# Antibody Fv variants against an Enterobacterales ferredoxin

The target was a ferredoxin from Enterobacterales, possibly a single domain of it. The site was a largely helical surface mixing hydrophobic, acidic and glutamine side chains.

Target sequence: MNAEFNDCIALCYRCATACDHCAAACLLDADASEMSVCISLNQQCAALCRVTAQLLAAQSELSEQLCTITSMACQLADWECQKHQHPHCQTCAEICLQCADSCMTVGMAE

Starting Fv: VH: QVQLVQSGAEVKKPGSSVKVSCKASGGILIRLEIHWVRQAPGQGLEWIGRILAVFGLTNYNQKFKGRATITADKSTSTAYMELSSLRSEDTAVYYCARPGADTHGSLKYWGQGTLVTVSS VL: QIQLTQSPSSLSASVGDRVTITCSASSSVSDLYWYQQKPGKAPKAWIYYTDNLESGVPSRFSGSGSGTDYTLTISSLQPEDFATYYCQQDYEGLYTFGGGTKVEIK

Here is the predicted structure of the unmutated complex.
Amino acid sequence: MNAEFNDCIALCYRCATACDHCAAACLLDADASEMSVCISLNQQCAALCRVTAQLLAAQSELSEQLCTITSMACQLADWECQKHQHPHCQTCAEICLQCADSCMTVGMAE
Amino acid sequence: QVQLVQSGAEVKKPGSSVKVSCKASGGILIRLEIHWVRQAPGQGLEWIGRILAVFGLTNYNQKFKGRATITADKSTSTAYMELSSLRSEDTAVYYCARPGADTHGSLKYWGQGTLVTVSS
Amino acid sequence: QIQLTQSPSSLSASVGDRVTITCSASSSVSDLYWYQQKPGKAPKAWIYYTDNLESGVPSRFSGSGSGTDYTLTISSLQPEDFATYYCQQDYEGLYTFGGGTKVEIK
């Protein structure tokens, strides 16, 4: 398994964890009602990242196409999380940026 | 290597518009956000706005809302910034910039800058 | 929008001097960034996340701060450190820069 795939798998699992944590933490914040888009995008991103990591590990023929979709989901989550100063949003945004780039690189590979 | 190459210098009259382009080498624009920053002669840096190219989502400095329009063309890996109703105080070097892959908030890659001069 | 006020606007110092530049935000931010710009050149990212040096930045540079008050320090000023330094914040995805601090060497 090449280094780019291994790195992408690791980032996907870290991103899924960060997004799930961020979504849960948003529900407990005093401004939870203002966080609904952030929660939704994080839940979507986490789900896609988990499946992407699984398919990459399995060397599925679907992995590169799914990486493209997951990169887009990570980019949306990053954009939304950047809007909020909560530490969990900042952490999530950082990981989503890294994951989006890794997934796009794998998804565009020959 | 990541490179951002901007269109050439422009001279404009007050009340007109300018559209500056920023082409990303390697076609990676669709993965990253592009920012626009200007610097008037002898002055500091002023953020104009940003675009998430994949979705066309934008944020603007309130100062430029209504006058600045940031767009992107994924097929050519090119971002654009259009500033309308130009005034002499809009004379500046206009930069495009983007964050690095492993950090956000820090503008790591910068274009060479485009001088826009507004004079009658 | 968060405003960033840098102080001083300019300073003149000798090689070997300790130089401190401050950046004050109008409200609390969690991340602050610094840029170095030399005349005729685009800015260079210099310090990210308050205290992390970008690759290639000499160890004589450091950043610190929290909340509304941040600093960039040059422990022993060198001739190549002549430049203008800008702070920047990205609260809610809306970026602002400080007014800049021009460092001149005597």

All structures and binding effects here were computed by a structure prediction model, with none measured at the bench. Antibody residues carry H: (heavy) or L: (light) and are numbered sequentially along each chain; unprefixed residues belong to the target. Each design was built on and compared with the baseline, the best design up to that point.

## 1. H:p.Thr58Ile

H:Thr58, in CDR-H2, only grazed Trp79. Isoleucine was predicted to weaken binding greatly and was dropped. No reliable pose emerged, but a larger, nonpolar side chain may have disturbed the loop.

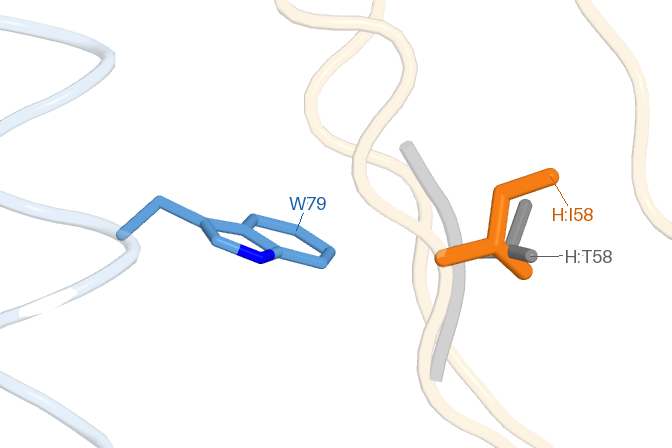
H:p.Thr58Ile overlaid on the earlier pose, with the old side chain gray, the new one orange and target Trp79 blue. Each close-up shows one of several predicted models, with close polar atoms joined by dashes; the description keeps to bonds found in a majority of the models.

## 2. H:p.Arg31Val and L:p.Glu92Trp

H:Arg31 (CDR-H1) rested against Met104, and L:Glu92 (CDR-L3) against Lys83. The modelled interface deteriorated, so the baseline stood. Valine still met Met104, while tryptophan lay against His84, Gln85 and His86. The pose shifted and H:His104 left Ala93; either substitution could have been responsible.

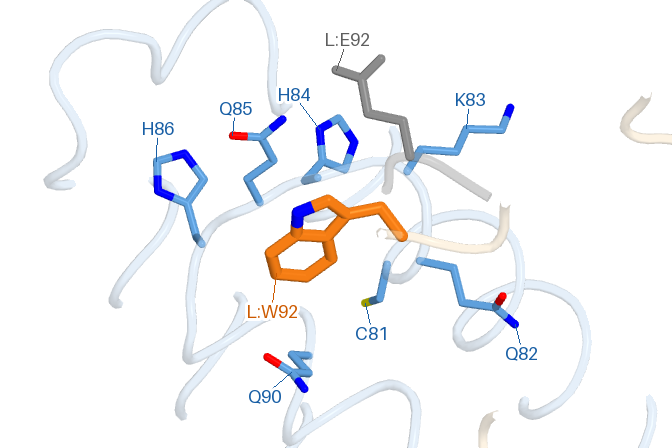
L:p.Glu92Trp near Lys83, His84, Gln85 and His86.

## 3. H:p.Arg50His

H:Arg50, in CDR-H2, lay against Trp79 and hydrogen-bonded to Gln82. Predicted affinity fell, and arginine stayed. The variant could not be placed confidently, though histidine was plausibly too short to serve both partners.

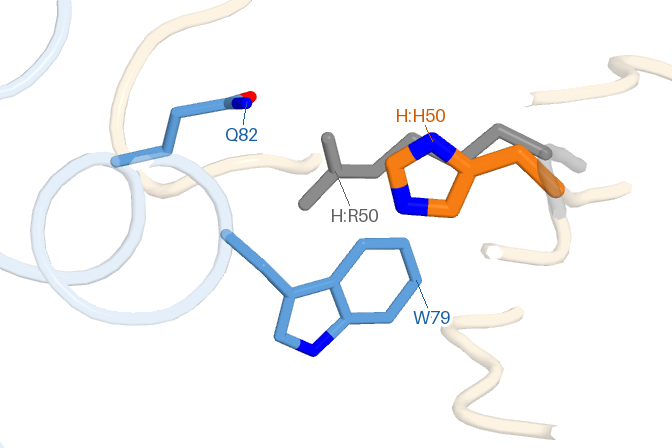
H:p.Arg50His beside Trp79 and Gln82.

## 4. H:p.Leu32Phe

H:Leu32, in CDR-H1, brushed Gln75. The modelled interface improved greatly, making this the baseline. Phenylalanine itself only skimmed Gln75 and Asp101, but its neighbors gained: H:Ile30 formed a backbone hydrogen bond to Gln75 and reached Met104, and H:Glu33 settled against Trp79. The ring probably helped position the loop.

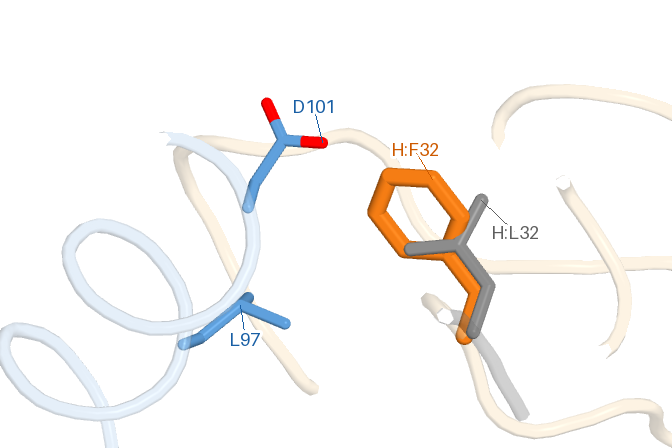
H:p.Leu32Phe near Leu97 and Asp101.

## 5. H:p.Arg31Gly

H:Arg31 now formed a salt bridge with Asp101, hydrogen-bonded to that residue's backbone and to Thr105, and contacted Met104. Glycine was computed to be unfavorable and was discarded. It merely grazed Gln75, and H:Ile30 lost Met104, although H:Ile28 reached Met108. Removing arginine's polar network was the likely cost.

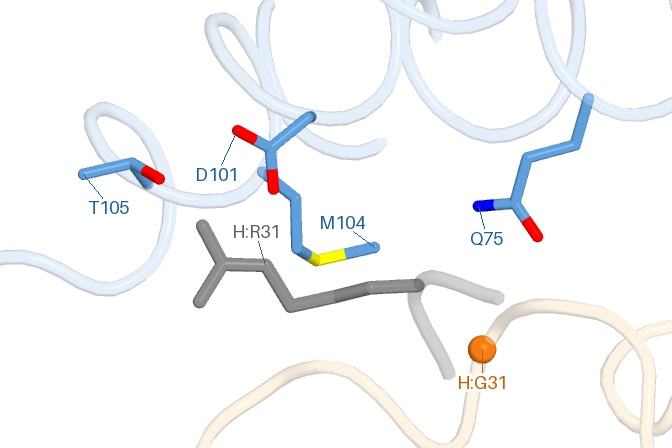
H:p.Arg31Gly with Gln75, Asp101, Met104 and Thr105.

## 6. H:p.Ile51Val and H:p.His104Ala

H:Ile51 (CDR-H2) skimmed Trp79, while H:His104 (CDR-H3) nestled against Gln82, Ala93 and Glu94. The pair was predicted to weaken binding and was not kept. Valine behaved like isoleucine, but alanine hardly reached Asp78, Ala93, Glu94 or Leu97, suggesting that lost packing was to blame.

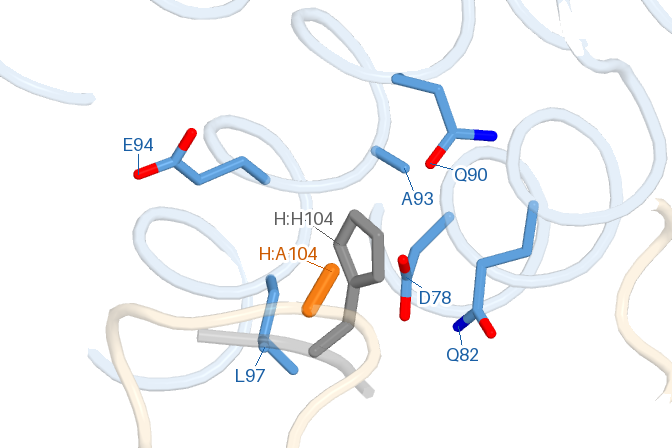
H:p.His104Ala near Gln82, Ala93 and Glu94.

## 7. H:p.Arg31Ser and H:p.His104Tyr

H:Arg31 engaged Asp101, Met104 and Thr105, and H:His104 touched Gln82, Ala93 and Glu94. Predicted affinity fell steeply, leaving the baseline unchanged. There was no dependable pose to inspect, although serine's inability to form a salt bridge may have contributed.

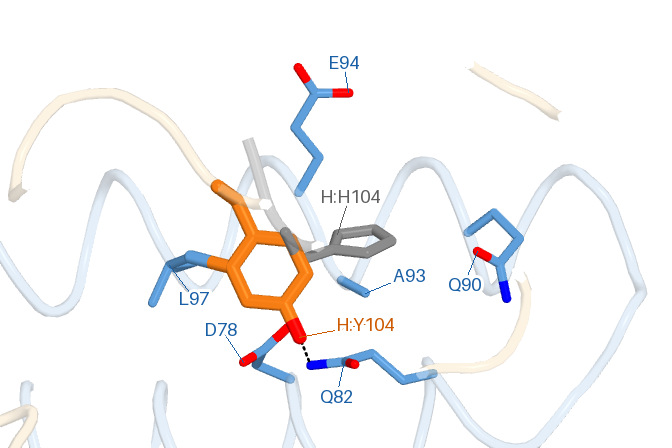
H:p.His104Tyr near Asp78, Gln82 and Glu94.

## 8. H:p.Thr58Met and L:p.Glu92Asp

H:Thr58 sat at the edge of Trp79, and L:Glu92 leaned on Lys83. This combination was predicted to be severely damaging and was dropped. Its pose was uncertain. The result echoed design 1, where H:58 also grew, but the shorter acid could have shared the blame.

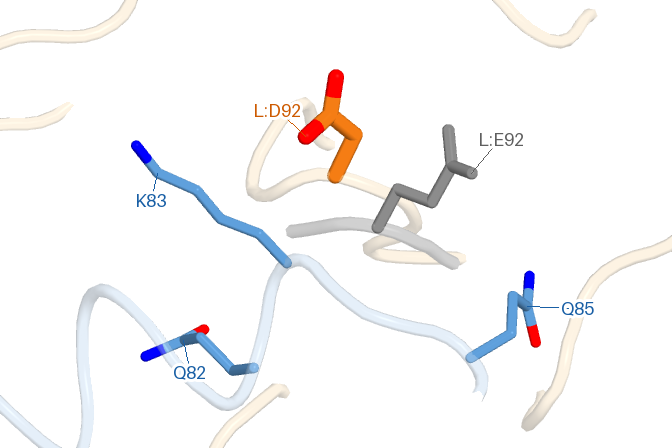
L:p.Glu92Asp beside Gln82, Lys83 and Gln85.

## 9. H:p.Ala101Lys and H:p.His104Tyr

Within CDR-H3, H:Ala101 contacted Asp101, and H:His104 contacted Gln82, Ala93 and Glu94. The modelled interface deteriorated sharply, and the baseline held. Both new residues kept those partners, with no salt bridge from lysine, while H:Val54 lost Met72. These contacts did not explain so large a decline.

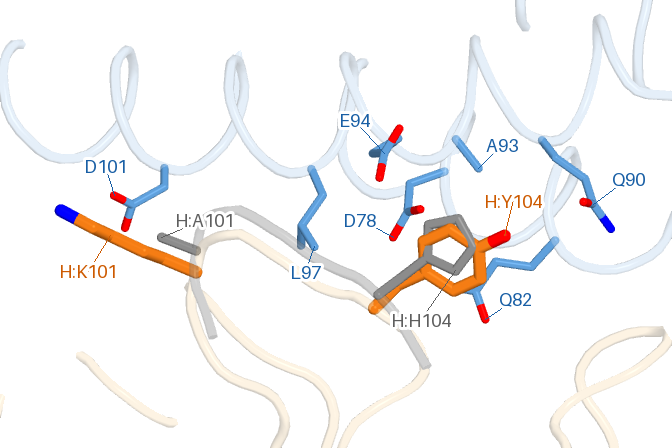
H:p.Ala101Lys and H:p.His104Tyr with Gln82, Glu94 and Asp101.

## 10. H:p.His104Tyr and H:p.Gly105Lys

H:His104 had the same partners, while neighboring H:Gly105 made no lasting contact. Predicted affinity fell, so neither substitution was retained. Lysine formed a salt bridge with Asp78, but tyrosine kept only Ala93 and Glu94. The new charge pair may not have repaid the loss of histidine's fit or glycine's flexibility.

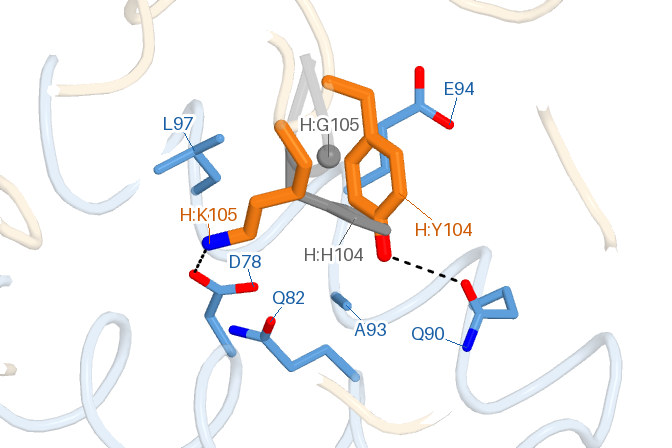
H:p.His104Tyr and H:p.Gly105Lys with Asp78, Ala93 and Glu94.

## 11. H:p.Ile30Phe and L:p.Asp90Leu

H:Ile30 (CDR-H1) touched Met104 and Met108, its backbone hydrogen-bonding to Gln75. L:Asp90 (CDR-L3) had no consistent partner. Predicted affinity rose, and both substitutions entered the baseline.

Phenylalanine retained Gln75 and Met108, and leucine packed against Gln82. Hydrogen bonds appeared from L:Tyr49 to Glu94 and from L:Tyr95 to Gln82, while H:Val54 lost Met72. Aromatic rings pair well with methionine, and leucine replaced an unengaged charge with packing, so either may have helped.

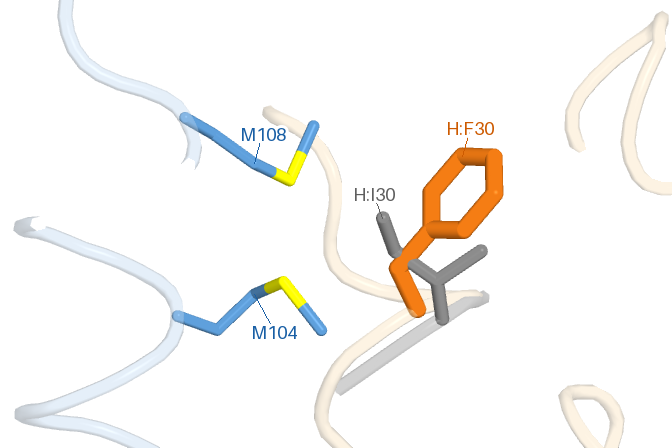
H:p.Ile30Phe beside Met104 and Met108.

## 12. H:p.Phe30Trp and H:p.Arg31Asn

H:Phe30 engaged Gln75 and Met108, while H:Arg31 held Asp101, Met104 and Thr105. The pair was computed to be highly unfavorable and was set aside. Tryptophan added Met104, but asparagine kept only that methionine. H:His104 also lost Ala93, and L:Tyr95 its bond to Gln82. The missing salt bridge plausibly outweighed the extra packing.

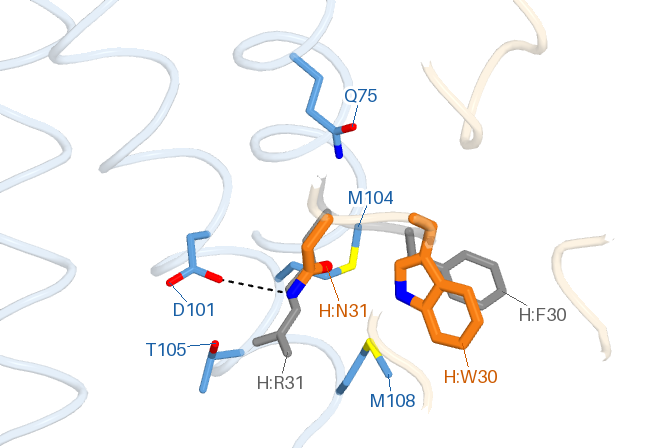
H:p.Phe30Trp and H:p.Arg31Asn with Asp101, Met104 and Met108.

## 13. H:p.Gly100Asp and H:p.Leu107Phe

In CDR-H3, H:Gly100 grazed Leu97 and H:Leu107 had no stable target contact. Together the substitutions were predicted to be advantageous and joined the baseline. Neither gained a partner. Elsewhere, H:Phe30 reached Met104, but Glu94 lost its hydrogen bond with L:Tyr49 and came near the like-charged L:Asp31. The contacts offered no clear explanation; better internal support for the loop was one possibility.

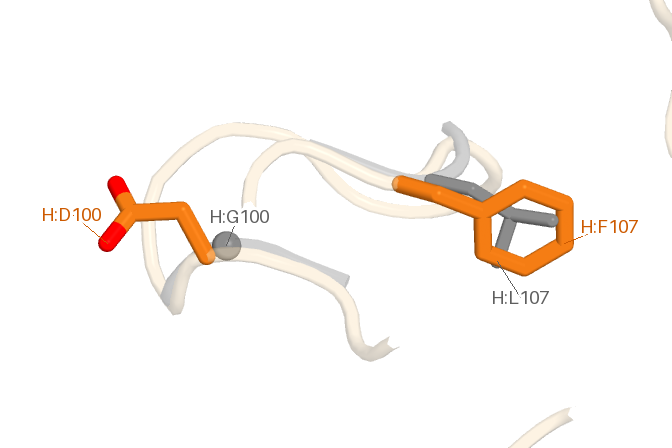
H:p.Gly100Asp and H:p.Leu107Phe, with no target residue close enough to draw.

## 14. H:p.His104Arg

H:His104 now hydrogen-bonded to Asp78 and fitted against Gln82, Ala93, Glu94 and Leu97. Arginine was predicted to weaken binding, so histidine remained. The Asp78 bond disappeared, and both this position and L:Leu90 lost Gln82, though L:Asp31 no longer sat close to Glu94. Despite the acidic surroundings, shape seemed to matter more than positive charge.

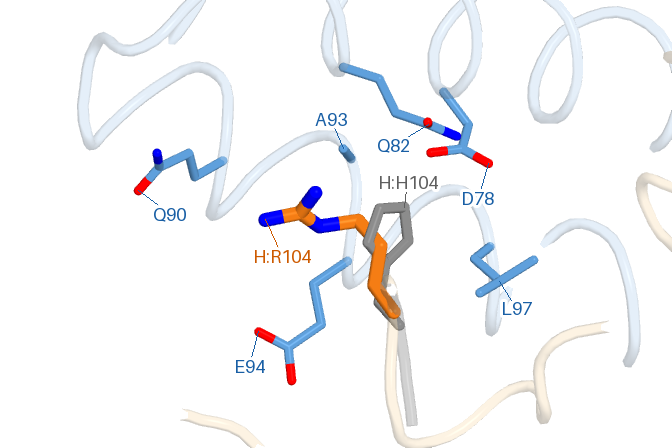
H:p.His104Arg among Asp78, Gln82, Glu94 and Leu97.

## 15. H:p.Arg31Trp and L:p.Leu90Tyr

H:Arg31 paired with Asp101 and touched Met104, while L:Leu90 rested on Gln82. Predicted affinity fell sharply, and the baseline stood. Tyrosine kept Gln82 and hydrogen-bonded to Gln90. Tryptophan kept Met104 and gained a backbone bond to Gln75, but the salt bridge vanished and H:Phe30 lost Gln75, Met104 and Met108. Disruption of CDR-H1 seemed the likelier cause.

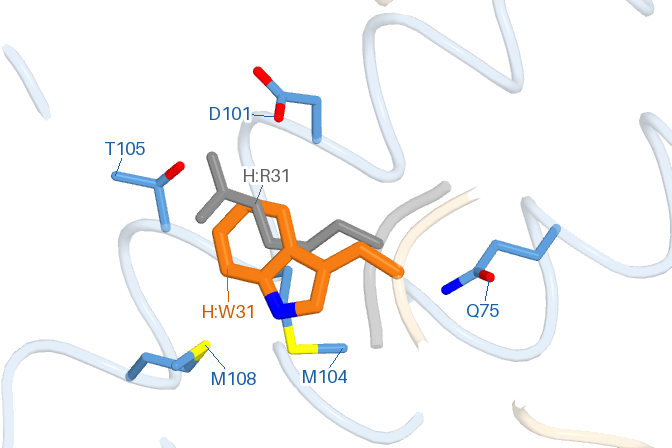
H:p.Arg31Trp with Gln75, Asp101, Met104 and Met108.

## 16. H:p.Arg31Ile and H:p.Glu33Thr

H:Arg31 held Asp101 and Met104. H:Glu33, in the same loop, touched Trp79 and hydrogen-bonded to Gln82, close to the like-charged Asp78. The modelled interface deteriorated badly, and neither substitution was kept.

Isoleucine packed against Ala100, Asp101 and Met104, while threonine retained only Trp79. H:Phe30 lost Gln75 and Met108, and H:His104 its Asp78 bond. Relieved repulsion and new contacts (H:Ile28 with Met108, L:Tyr49 bonding to Glu94) apparently could not offset the lost polar anchors.

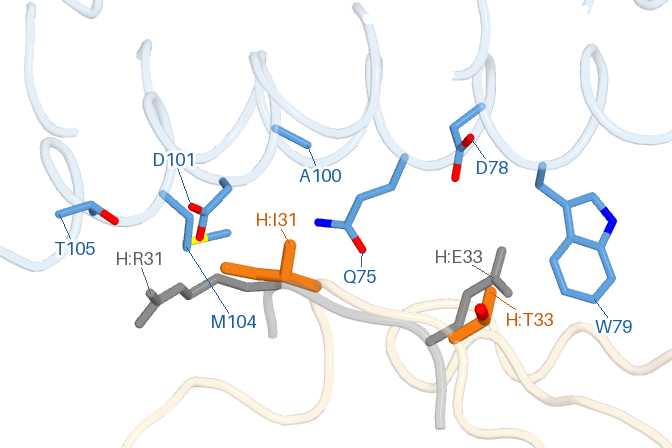
H:p.Arg31Ile and H:p.Glu33Thr with Asp78, Trp79, Asp101 and Met104.

## 17. H:p.Val54Leu and H:p.Thr58Ala

In CDR-H2, H:Val54 lay against Met72 and H:Thr58 brushed Trp79. The pair was predicted to be tolerated, with essentially no change, and the baseline was retained. Leucine only skimmed Met72, Gln75 and Met104, and alanine still brushed Trp79. Alongside designs 1 and 8, this suggested that small size mattered more at H:58 than the hydroxyl.

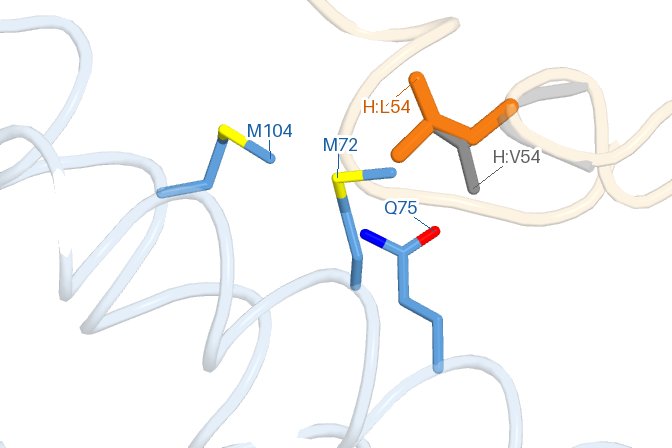
H:p.Val54Leu near Met72, Gln75 and Met104.

## The best design and what the predictions favored

Design 13 was best overall, with predicted binding far better than the start. It carried H:p.Ile30Phe, H:p.Leu32Phe, H:p.Gly100Asp, H:p.Leu107Phe and L:p.Asp90Leu. Only the benefit of H:p.Leu32Phe was isolated.

Final Fv: VH: QVQLVQSGAEVKKPGSSVKVSCKASGGILFRFEIHWVRQAPGQGLEWIGRILAVFGLTNYNQKFKGRATITADKSTSTAYMELSSLRSEDTAVYYCARPDADTHGSFKYWGQGTLVTVSS VL: QIQLTQSPSSLSASVGDRVTITCSASSSVSDLYWYQQKPGKAPKAWIYYTDNLESGVPSRFSGSGSGTDYTLTISSLQPEDFATYYCQQLYEGLYTFGGGTKVEIK

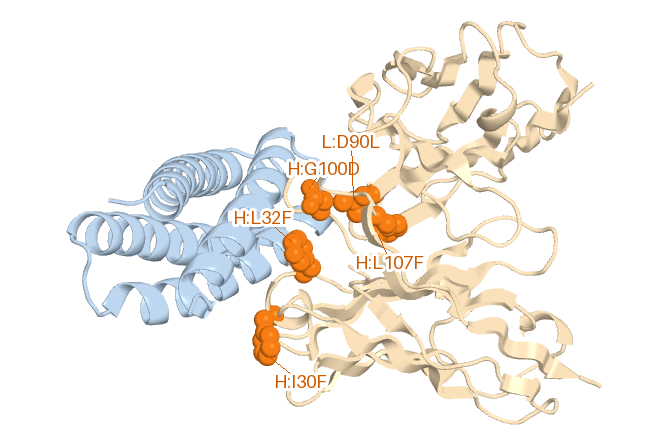
The final complex, with the target pale blue, the binder pale orange and side chains differing from the start as orange spheres.

In CDR-H1, the predictions favored an arginine between aromatic rings: H:Phe30 on Met104 and Met108, H:Arg31 salt-bridged to Asp101, and H:Phe32, which finally packed against Leu97 and Asp101. In CDR-H2, hydrophobic H:Leu52, H:Phe55 and H:Leu57 covered the patch around Met72, Leu76 and Trp79, though they were never varied.

Gln82 was the modelled polar hub, hydrogen-bonding with H:Glu33, H:Arg50, L:Tyr95 and the L:Gly93 backbone, with nonpolar L:Leu90 alongside. Nearby, histidine suited H:104, combining packing with a hydrogen bond to Asp78.

The predictions argued against replacing H:Arg31, H:Arg50 or H:His104, or enlarging H:58, although much of that evidence came from paired substitutions. They also gave no support to adding positive charge to CDR-H3 merely because the facing surface was acidic.